# Nanobody replacements against a Planctomycetia EF-hand domain-containing protein

The target is an EF-hand domain-containing protein from Planctomycetia, or possibly one domain of it.

Target sequence: MTTLAAPTTWVESIGALRLPSRSDRRLRELMDRNNEGRLSPDEREELESLVELSESMSLVRAEALRLLGRSPQ

Starting nanobody (VHH): EVQLVESGGGLVQPGGSLRLSCAASGRTFSYYSMAWFRQAPGQEREFVAGINHSGTTTLYADSVRGRFTNSRDNSKNTLYLQMNSLRAEDTAVYYCAAGYDLVALAEGETHPDDYWGQGTLVTVSS

Folding the sequences together gives this model.
């Protein structure tokens, strides 16, 4: 497999990524509605999409931290 | 509201094994990233292990890597921590936690809306 070089600062930036605050609030709001049994079908689709996005970002961040030699603690 | 209940703690000799469980009540356990934390008397709570919502990615604190295995069964709404080769320094109250971001949980970026169990005591003593 061919590898590409990337600036360390780019990898650090990826490790620092977070959902935008508005998206994070929406995800939490939808999770609360789901826990209360008040989630519409359209809101469920939105929730599942945000969960998938959050998961994808977290996995990319975890790999960036691994490449920098960092472990959670 | 989601409730998390840990079980499986107890007294074990050094070198022994224990398996902790965390049962979740509420809707859609599979939407949460999950983690184990522990707190010894007089110490700050520390991250032990985390697992993403599908169970395909796990993170471990360096102090437990290779000895502990974190897993989940989304059909049973249950999180597990298999602890092998236990040491005296593993003595602590173990908590499970549920949140939306695996790496944030692991880095201690906890949020007031995260869910926590009440803990289960593990004592490793000869």
């Amino acid at each position: 497999m061919t590898t590409l070089a990337a600036p360390t600062t780019w990898v650090e930036s990826i490790g620092a990524l977070r959902l935008p605050s508005r998206s994070d609030r929406r995800l939490r709001e939808l999770m609360d509605r789901n826990n209360e049994g008040r989630l519409s079908p359209d809101e469920r689709e939105e929730l599942e999409s945000l969960v998938e996005l959050s998961e994808s970002m977290s996995l990319v961040r975890a790999e960036a931290l691994r490449l920098l030699g960092r472990s959670p603690q | 509201e989601v409730q998390l209940v840990e079980s499986g703690g107890g007294l074990v000799q050094p070198g022994g094994s224990l398996r902790l469980s965390c049962a979740a009540s509420g809707r859609t356990f599979s939407y949460y990233s999950m983690a184990w934390f522990r707190q010894a008397p007089g110490q700050e709570r520390e991250f032990v292990a985390g697992i993403n919502h599908s169970g395909t990615t796990t993170l471990y604190a360096d102090s437990v890597r290779g000895r502990f295995t974190n897993s989940r069964d989304n059909s049973k709404n249950t999180l597990y921590l298999q602890m092998n080769s236990l040491r005296a320094e593993d003595t602590a109250v173990y908590y499970c936690a549920a949140g939306y971001d695996l790496v944030a949980l692991a880095e201690g970026e906890t949020h007031p809306d995260d869910y926590w169990g009440q803990g289960t005591l593990v004592t490793v003593s000869s």

The site was mostly helical. One stretch of the target presented R28, M31, N34 and N35, and another ran from R44 through V51, E55 and S58 to R61, with the loop residues R18 and P72 also contributing. Both chains are numbered sequentially, without an antibody numbering scheme.

All structures and outcomes here were predicted computationally, and none has been tested by experiment. Each mutant was built on the baseline, the best design up to that point, and replaced it only by scoring above it.

## L102->T

The CDR3 replacement L102->T scored about level with the baseline. Both residues only grazed the target's S58, so there was little side-chain contact to lose. A backbone hydrogen bond from the binder's V103 to that serine disappeared without evident cost.

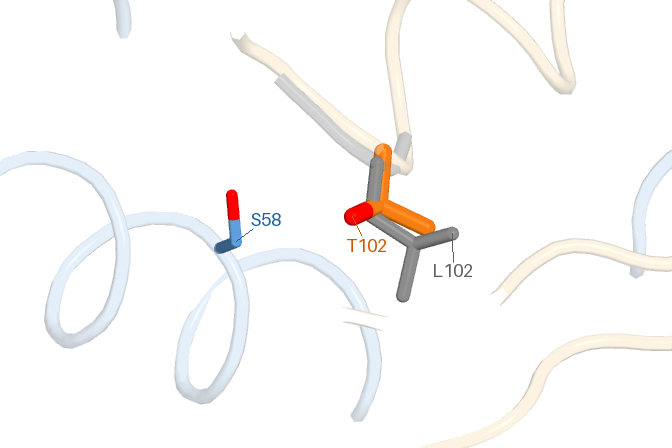
L102->T beside target S58, with the old side chain gray, the new one orange and target residues blue. Throughout, dashed lines are the polar contacts of just the one model drawn; some don't hold up in repeat predictions, and the text doesn't count them.

## H111->Q

With H111->Q in CDR3, the score was essentially unchanged. Histidine had rested against the target's R28 and hydrogen-bonded to it, whereas glutamine hardly reached it. The histidine's bond therefore seemed dispensable.

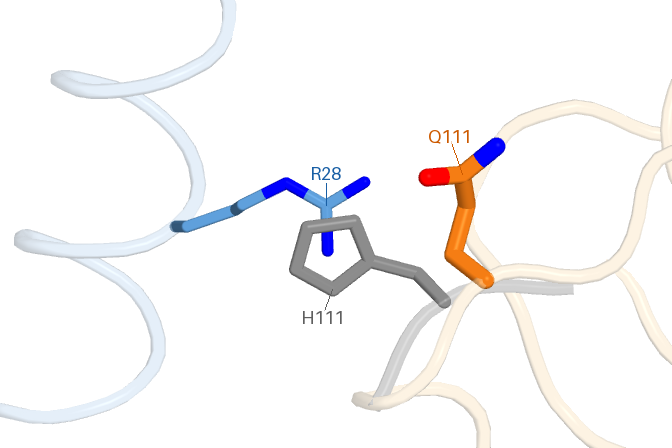
H111->Q and target R28.

## L102->I and Y115->F

Pairing L102->I with Y115->F, both in CDR3, made no real difference. Isoleucine sat as loosely by the target's S58 as leucine had. Phenylalanine lacks tyrosine's hydroxyl and gave up the hydrogen bond to target N35, apparently a minor one.

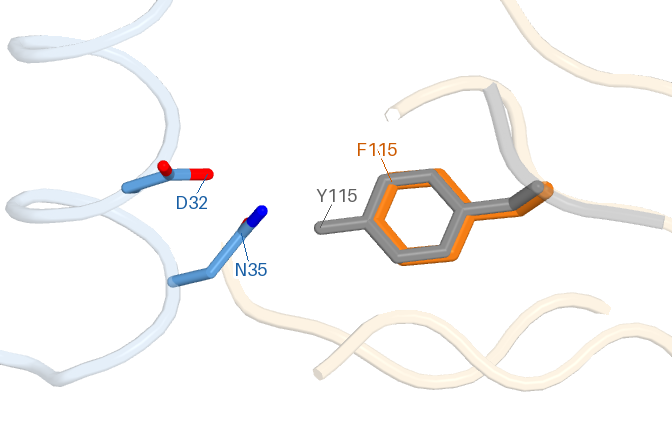
Y115->F with target D32 and N35.

## V103->T and A104->L

The CDR3 mutant with V103->T and A104->L scored above the baseline and took its place. Threonine is shaped like valine but carries a hydroxyl. It kept the backbone bond to the target's S58 and the contact with A62, and added hydrogen bonds to that serine's side chain and backbone. L104 merely brushed target R18 and R61, making threonine the likelier contributor, though it was not tested alone.

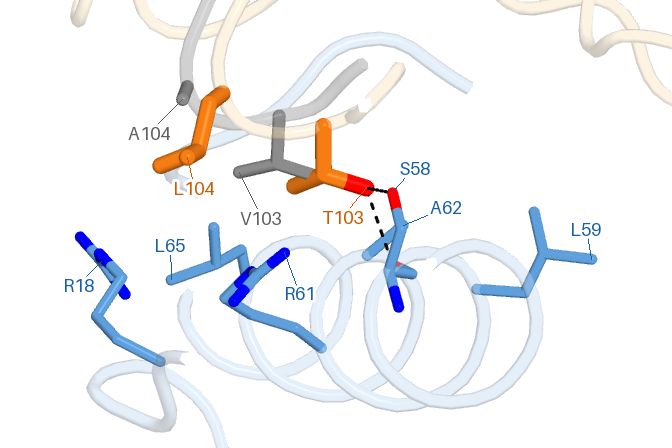
V103->T and A104->L near target R18, S58, R61 and A62.

## S54->F and A106->L

Combining S54->F in CDR2 with A106->L in CDR3 put the mutant below the baseline. Neither larger side chain found a steady partner. Alanine's contact with the target's P72 vanished, as did that of the binder's framework F47, and T103 lost its backbone bond to target S58. Extra bulk may have disturbed the fit near the proline.

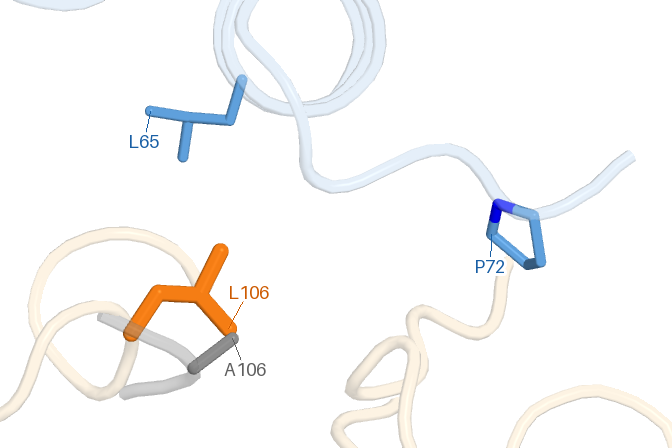
A106->L with target L65 and P72.

## Y32->L and L102->N

Y32->L in CDR1, together with L102->N in CDR3, scored below the baseline. Tyrosine had lain against the target's M31 and bonded to N35, while leucine did neither. N102 made backbone hydrogen bonds with target S54, S58 and R61, but the binding pose moved. The binder's D101 lost its bonds to target S58 and R61 and ended up near the like-charged D24, which may have outweighed the gains.

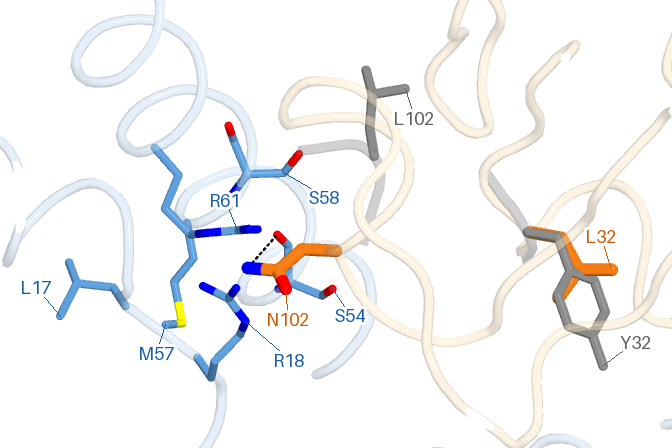
L102->N and Y32->L, with the old binder laid onto the new pose, near target S54, S58 and R61.

## Y100->T

On its own, Y100->T in CDR3 scored far above the baseline and was carried forward. In the baseline, tyrosine hydrogen-bonded to the target's D24 and R28 and leaned on L27 and R28. Threonine preserved all of this, adding contact with target M31 and a backbone bond to target S54. In CDR1, R27 and T28 gained hydrogen bonds around target M31 and N35. The smaller side chain probably let both loops settle against the helices while still supplying a hydroxyl.

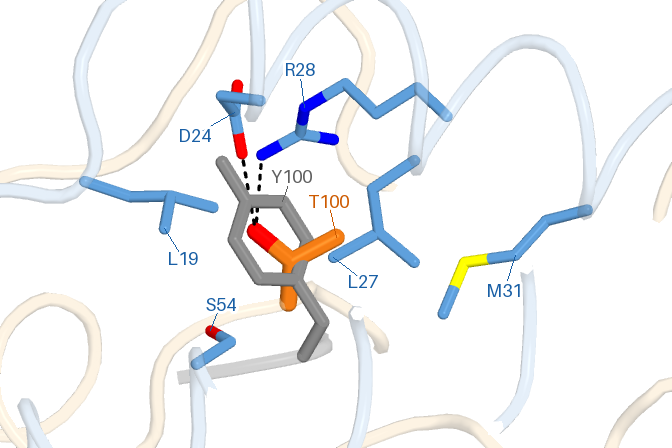
Y100->T among target D24, L27, R28, M31 and S54.

## L59->F and L104->P

The score fell far below the baseline with L59->F in CDR2 and L104->P in CDR3. Phenylalanine gained contact with the target's A62 and P72, but proline lost leucine's contacts, by then established, with R18 and R61. The neighboring T103 also lost its backbone-involving bonds to target S58. Proline restricts the backbone and may have distorted CDR3, though phenylalanine could share the blame.

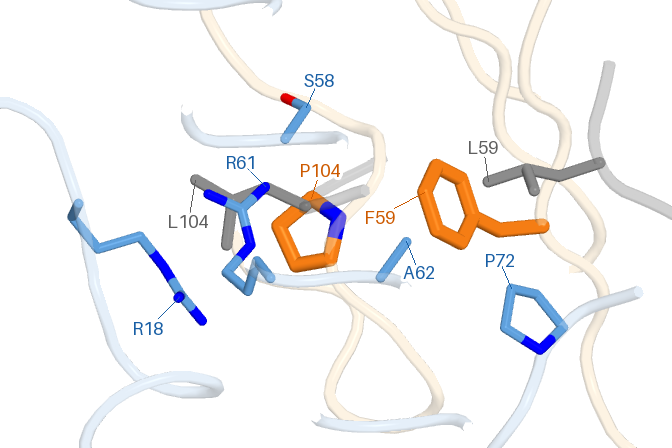
L59->F and L104->P near target R18, R61, A62 and P72.

## L104->A and E107->L

Restoring alanine through L104->A, alongside E107->L in CDR3, lifted the mutant above the baseline, which it replaced. Both positions lost contact: A104 only skimmed the target's R61, and L107 gave up glutamate's salt bridge to it for glancing contacts with L65, R70 and P72. The binder's E109 then paired with that arginine instead. This exchange may have suited the loop, but the contacts did not clearly explain the gain.

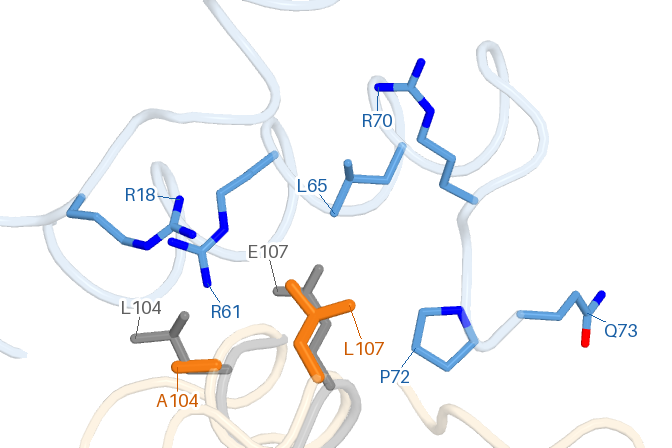
E107->L and L104->A with target R18, R61, L65, R70 and P72.

## H111->D

H111->D in CDR3 left the score about where it was. Aspartate lay against the target's R28, as histidine had, but formed no salt bridge and came close to target D24. Any attraction to the arginine may have been offset by that acidic neighbor.

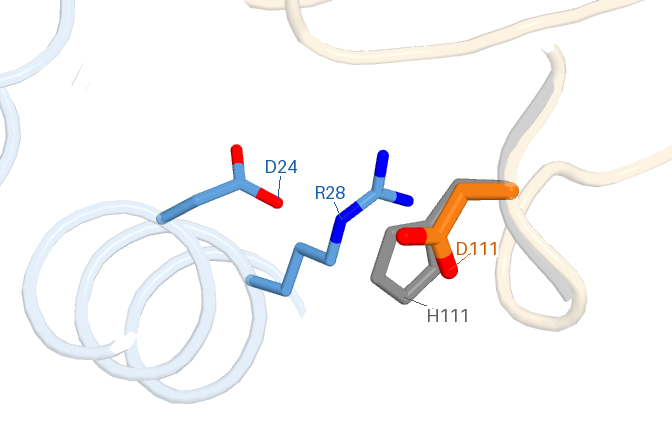
H111->D with target D24 and R28.

## R27->K and H111->D

A mutant carrying R27->K in CDR1 and H111->D scored on a par with the baseline. Lysine lost arginine's packing against the target's N34 but kept the backbone bonds to N34 and N35, which do not require a particular side chain. D111 again sat by target D24 and R28.

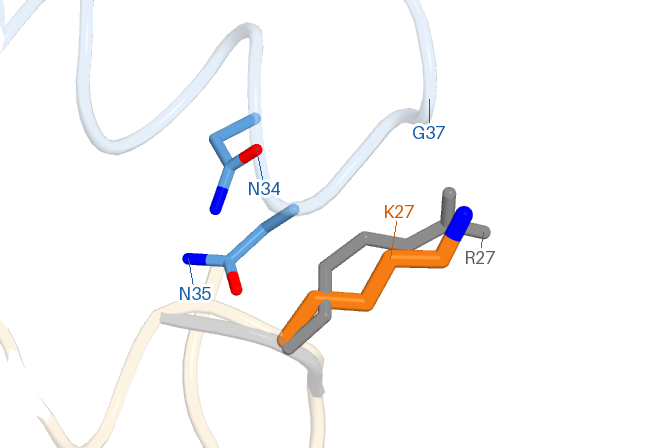
R27->K beside target N34, N35 and G37.

## S54->D and H111->D

No clear change followed S54->D in CDR2 combined with H111->D. The binder's serine had been only in fleeting contact with target E55. Aspartate put a like charge near that glutamate, as D111 did near target D24, yet no penalty showed, perhaps because both positions were peripheral.

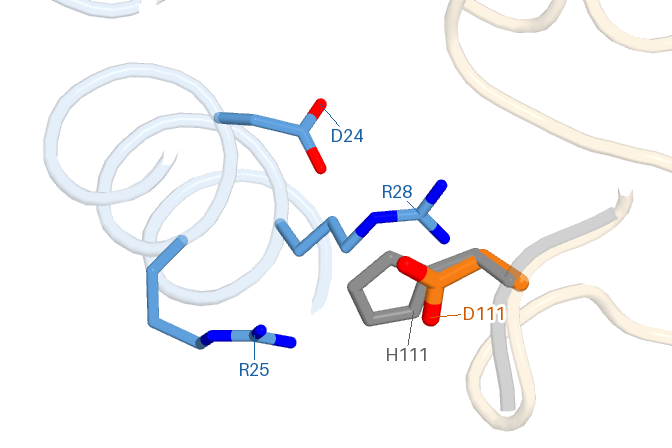
H111->D near target D24, R25 and R28.

## T103->L and E109->W

Together, T103->L and E109->W in CDR3 scored far below the baseline. Leucine extended to the target's L65 but lost all of threonine's hydrogen bonds to S58, and the binder's L102 lost its backbone bond there too. Tryptophan removed the salt bridges to target R18 and R61. Either loss of polar pairing could have accounted for the drop.

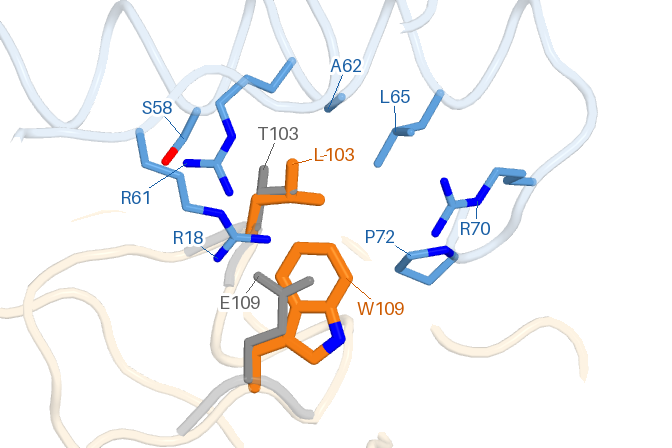
T103->L and E109->W with target R18, S58, R61 and L65.

## R27->E and Y31->G

In CDR1, R27->E with Y31->G landed far below the baseline. E27 still made backbone bonds with the target's N35. Glycine, however, gave up tyrosine's hydrogen bonds to target R44 and E48 and its close fit against L47, E48 and V51. The binder's T28 also lost its hold on target M31. Removing the ring was the more obvious damage, although the charge reversal may have contributed.

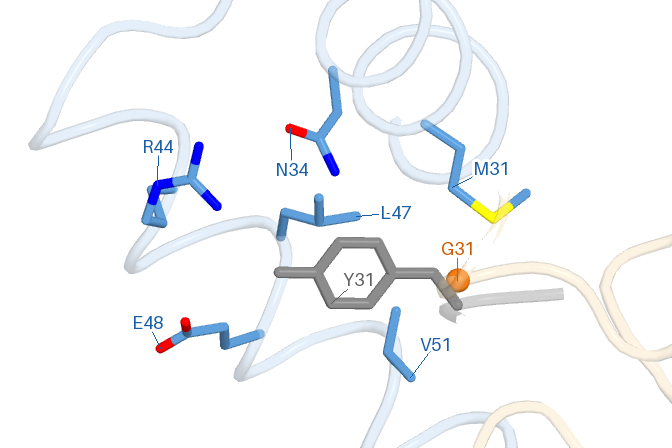
Y31->G facing target R44, L47, E48 and V51.

## T56->I and D101->I

T56->I in CDR2 plus D101->I in CDR3 sent the score far below the baseline. Binder position 56 had little contact before and none that held afterward. I101 traded a hydrogen bond to the target's S58 and a salt bridge to R61 for nonpolar contact with L19, probably a poor exchange beside a charged arginine.

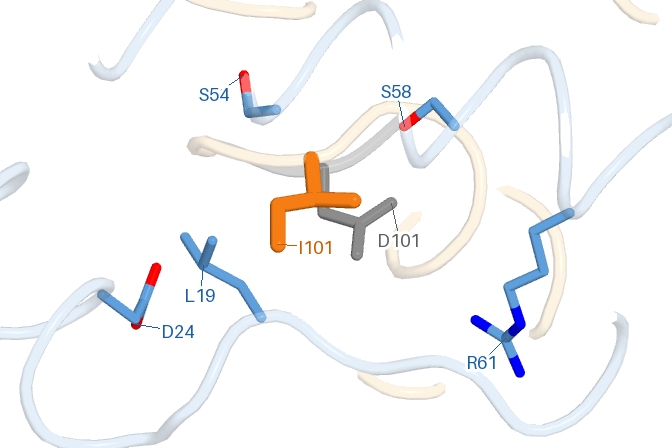
D101->I with target L19, S58 and R61.

## R27->S and T103->Q

The mutant combining R27->S in CDR1 and T103->Q in CDR3 came in far below the baseline. Serine still bonded with the target's N34 and N35. Glutamine kept the backbone bond to target S58 and reached S71, but lost threonine's side-chain bonds to S58, and the binder's L102 lost its bond as well. As with leucine, a longer side chain seemed a poor match here, though neither was tested alone.

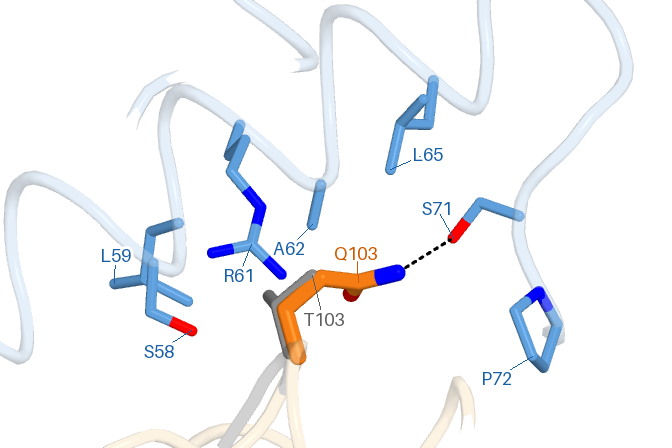
T103->Q near target S58, R61, L65 and S71.

## Y31->W and Y32->W

Enlarging two CDR1 rings through Y31->W and Y32->W gave a score below the baseline. Both tryptophans kept nonpolar contacts, but the tyrosines' hydrogen bonds to the target's R44, E48 and N35 disappeared. The binder's R27 also pulled away from target N34. Aromatic surface alone appeared insufficient.

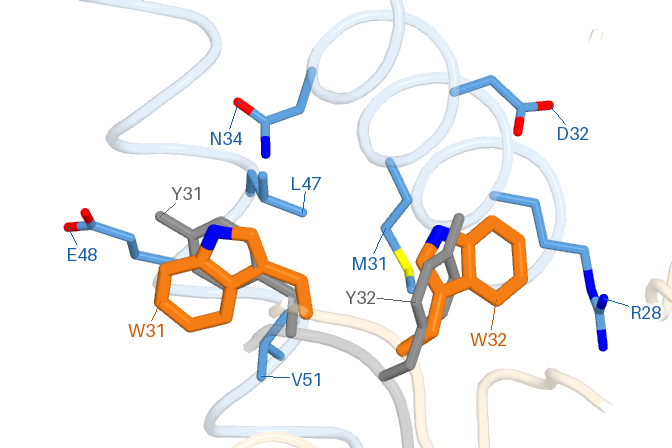
Y31->W and Y32->W with target M31, L47, E48 and V51.

## The final design

The best design carried Y100->T, V103->T and E107->L, with position 104 back at alanine. It scored far above the starting nanobody, and its interface was predicted with confidence.

Final sequence: EVQLVESGGGLVQPGGSLRLSCAASGRTFSYYSMAWFRQAPGQEREFVAGINHSGTTTLYADSVRGRFTNSRDNSKNTLYLQMNSLRAEDTAVYYCAAGTDLTALALGETHPDDYWGQGTLVTVSS

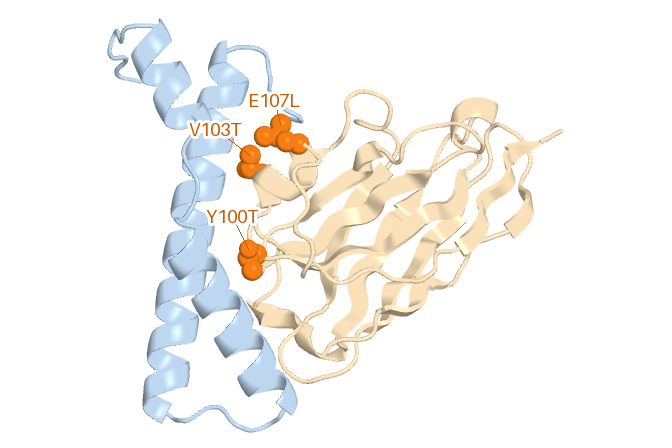
The final complex, with the target pale blue, the binder pale orange and side chains differing from the start as orange spheres.

## What this target wants from a binder

The predictions favored small hydroxyl-bearing residues in CDR3. The clearest case was T100, against the target's D24, L27, R28 and M31. T103, bonded to target S58, had support only from paired replacements. Acidic side chains appeared to suit the target's arginines, with D101 meeting R61, E109 meeting R18 and R61, and the untested D114 meeting R28.

In CDR1, the predictions favored tyrosines that both packed and hydrogen-bonded: Y31 at target R44, L47, E48 and V51, and Y32 at target M31 and N35. The binder's T28, never varied, also bonded extensively around target N34 and N35.

Binder position 111 tolerated glutamine and aspartate, and conservative replacements at 27, 102 and 115 made little difference. On the evidence of double mutants, the predictions argued against longer side chains at 103, hydrophobic residues at 101 or 109, proline at 104, added bulk at 54 and 106 together, and loss of the CDR1 tyrosines.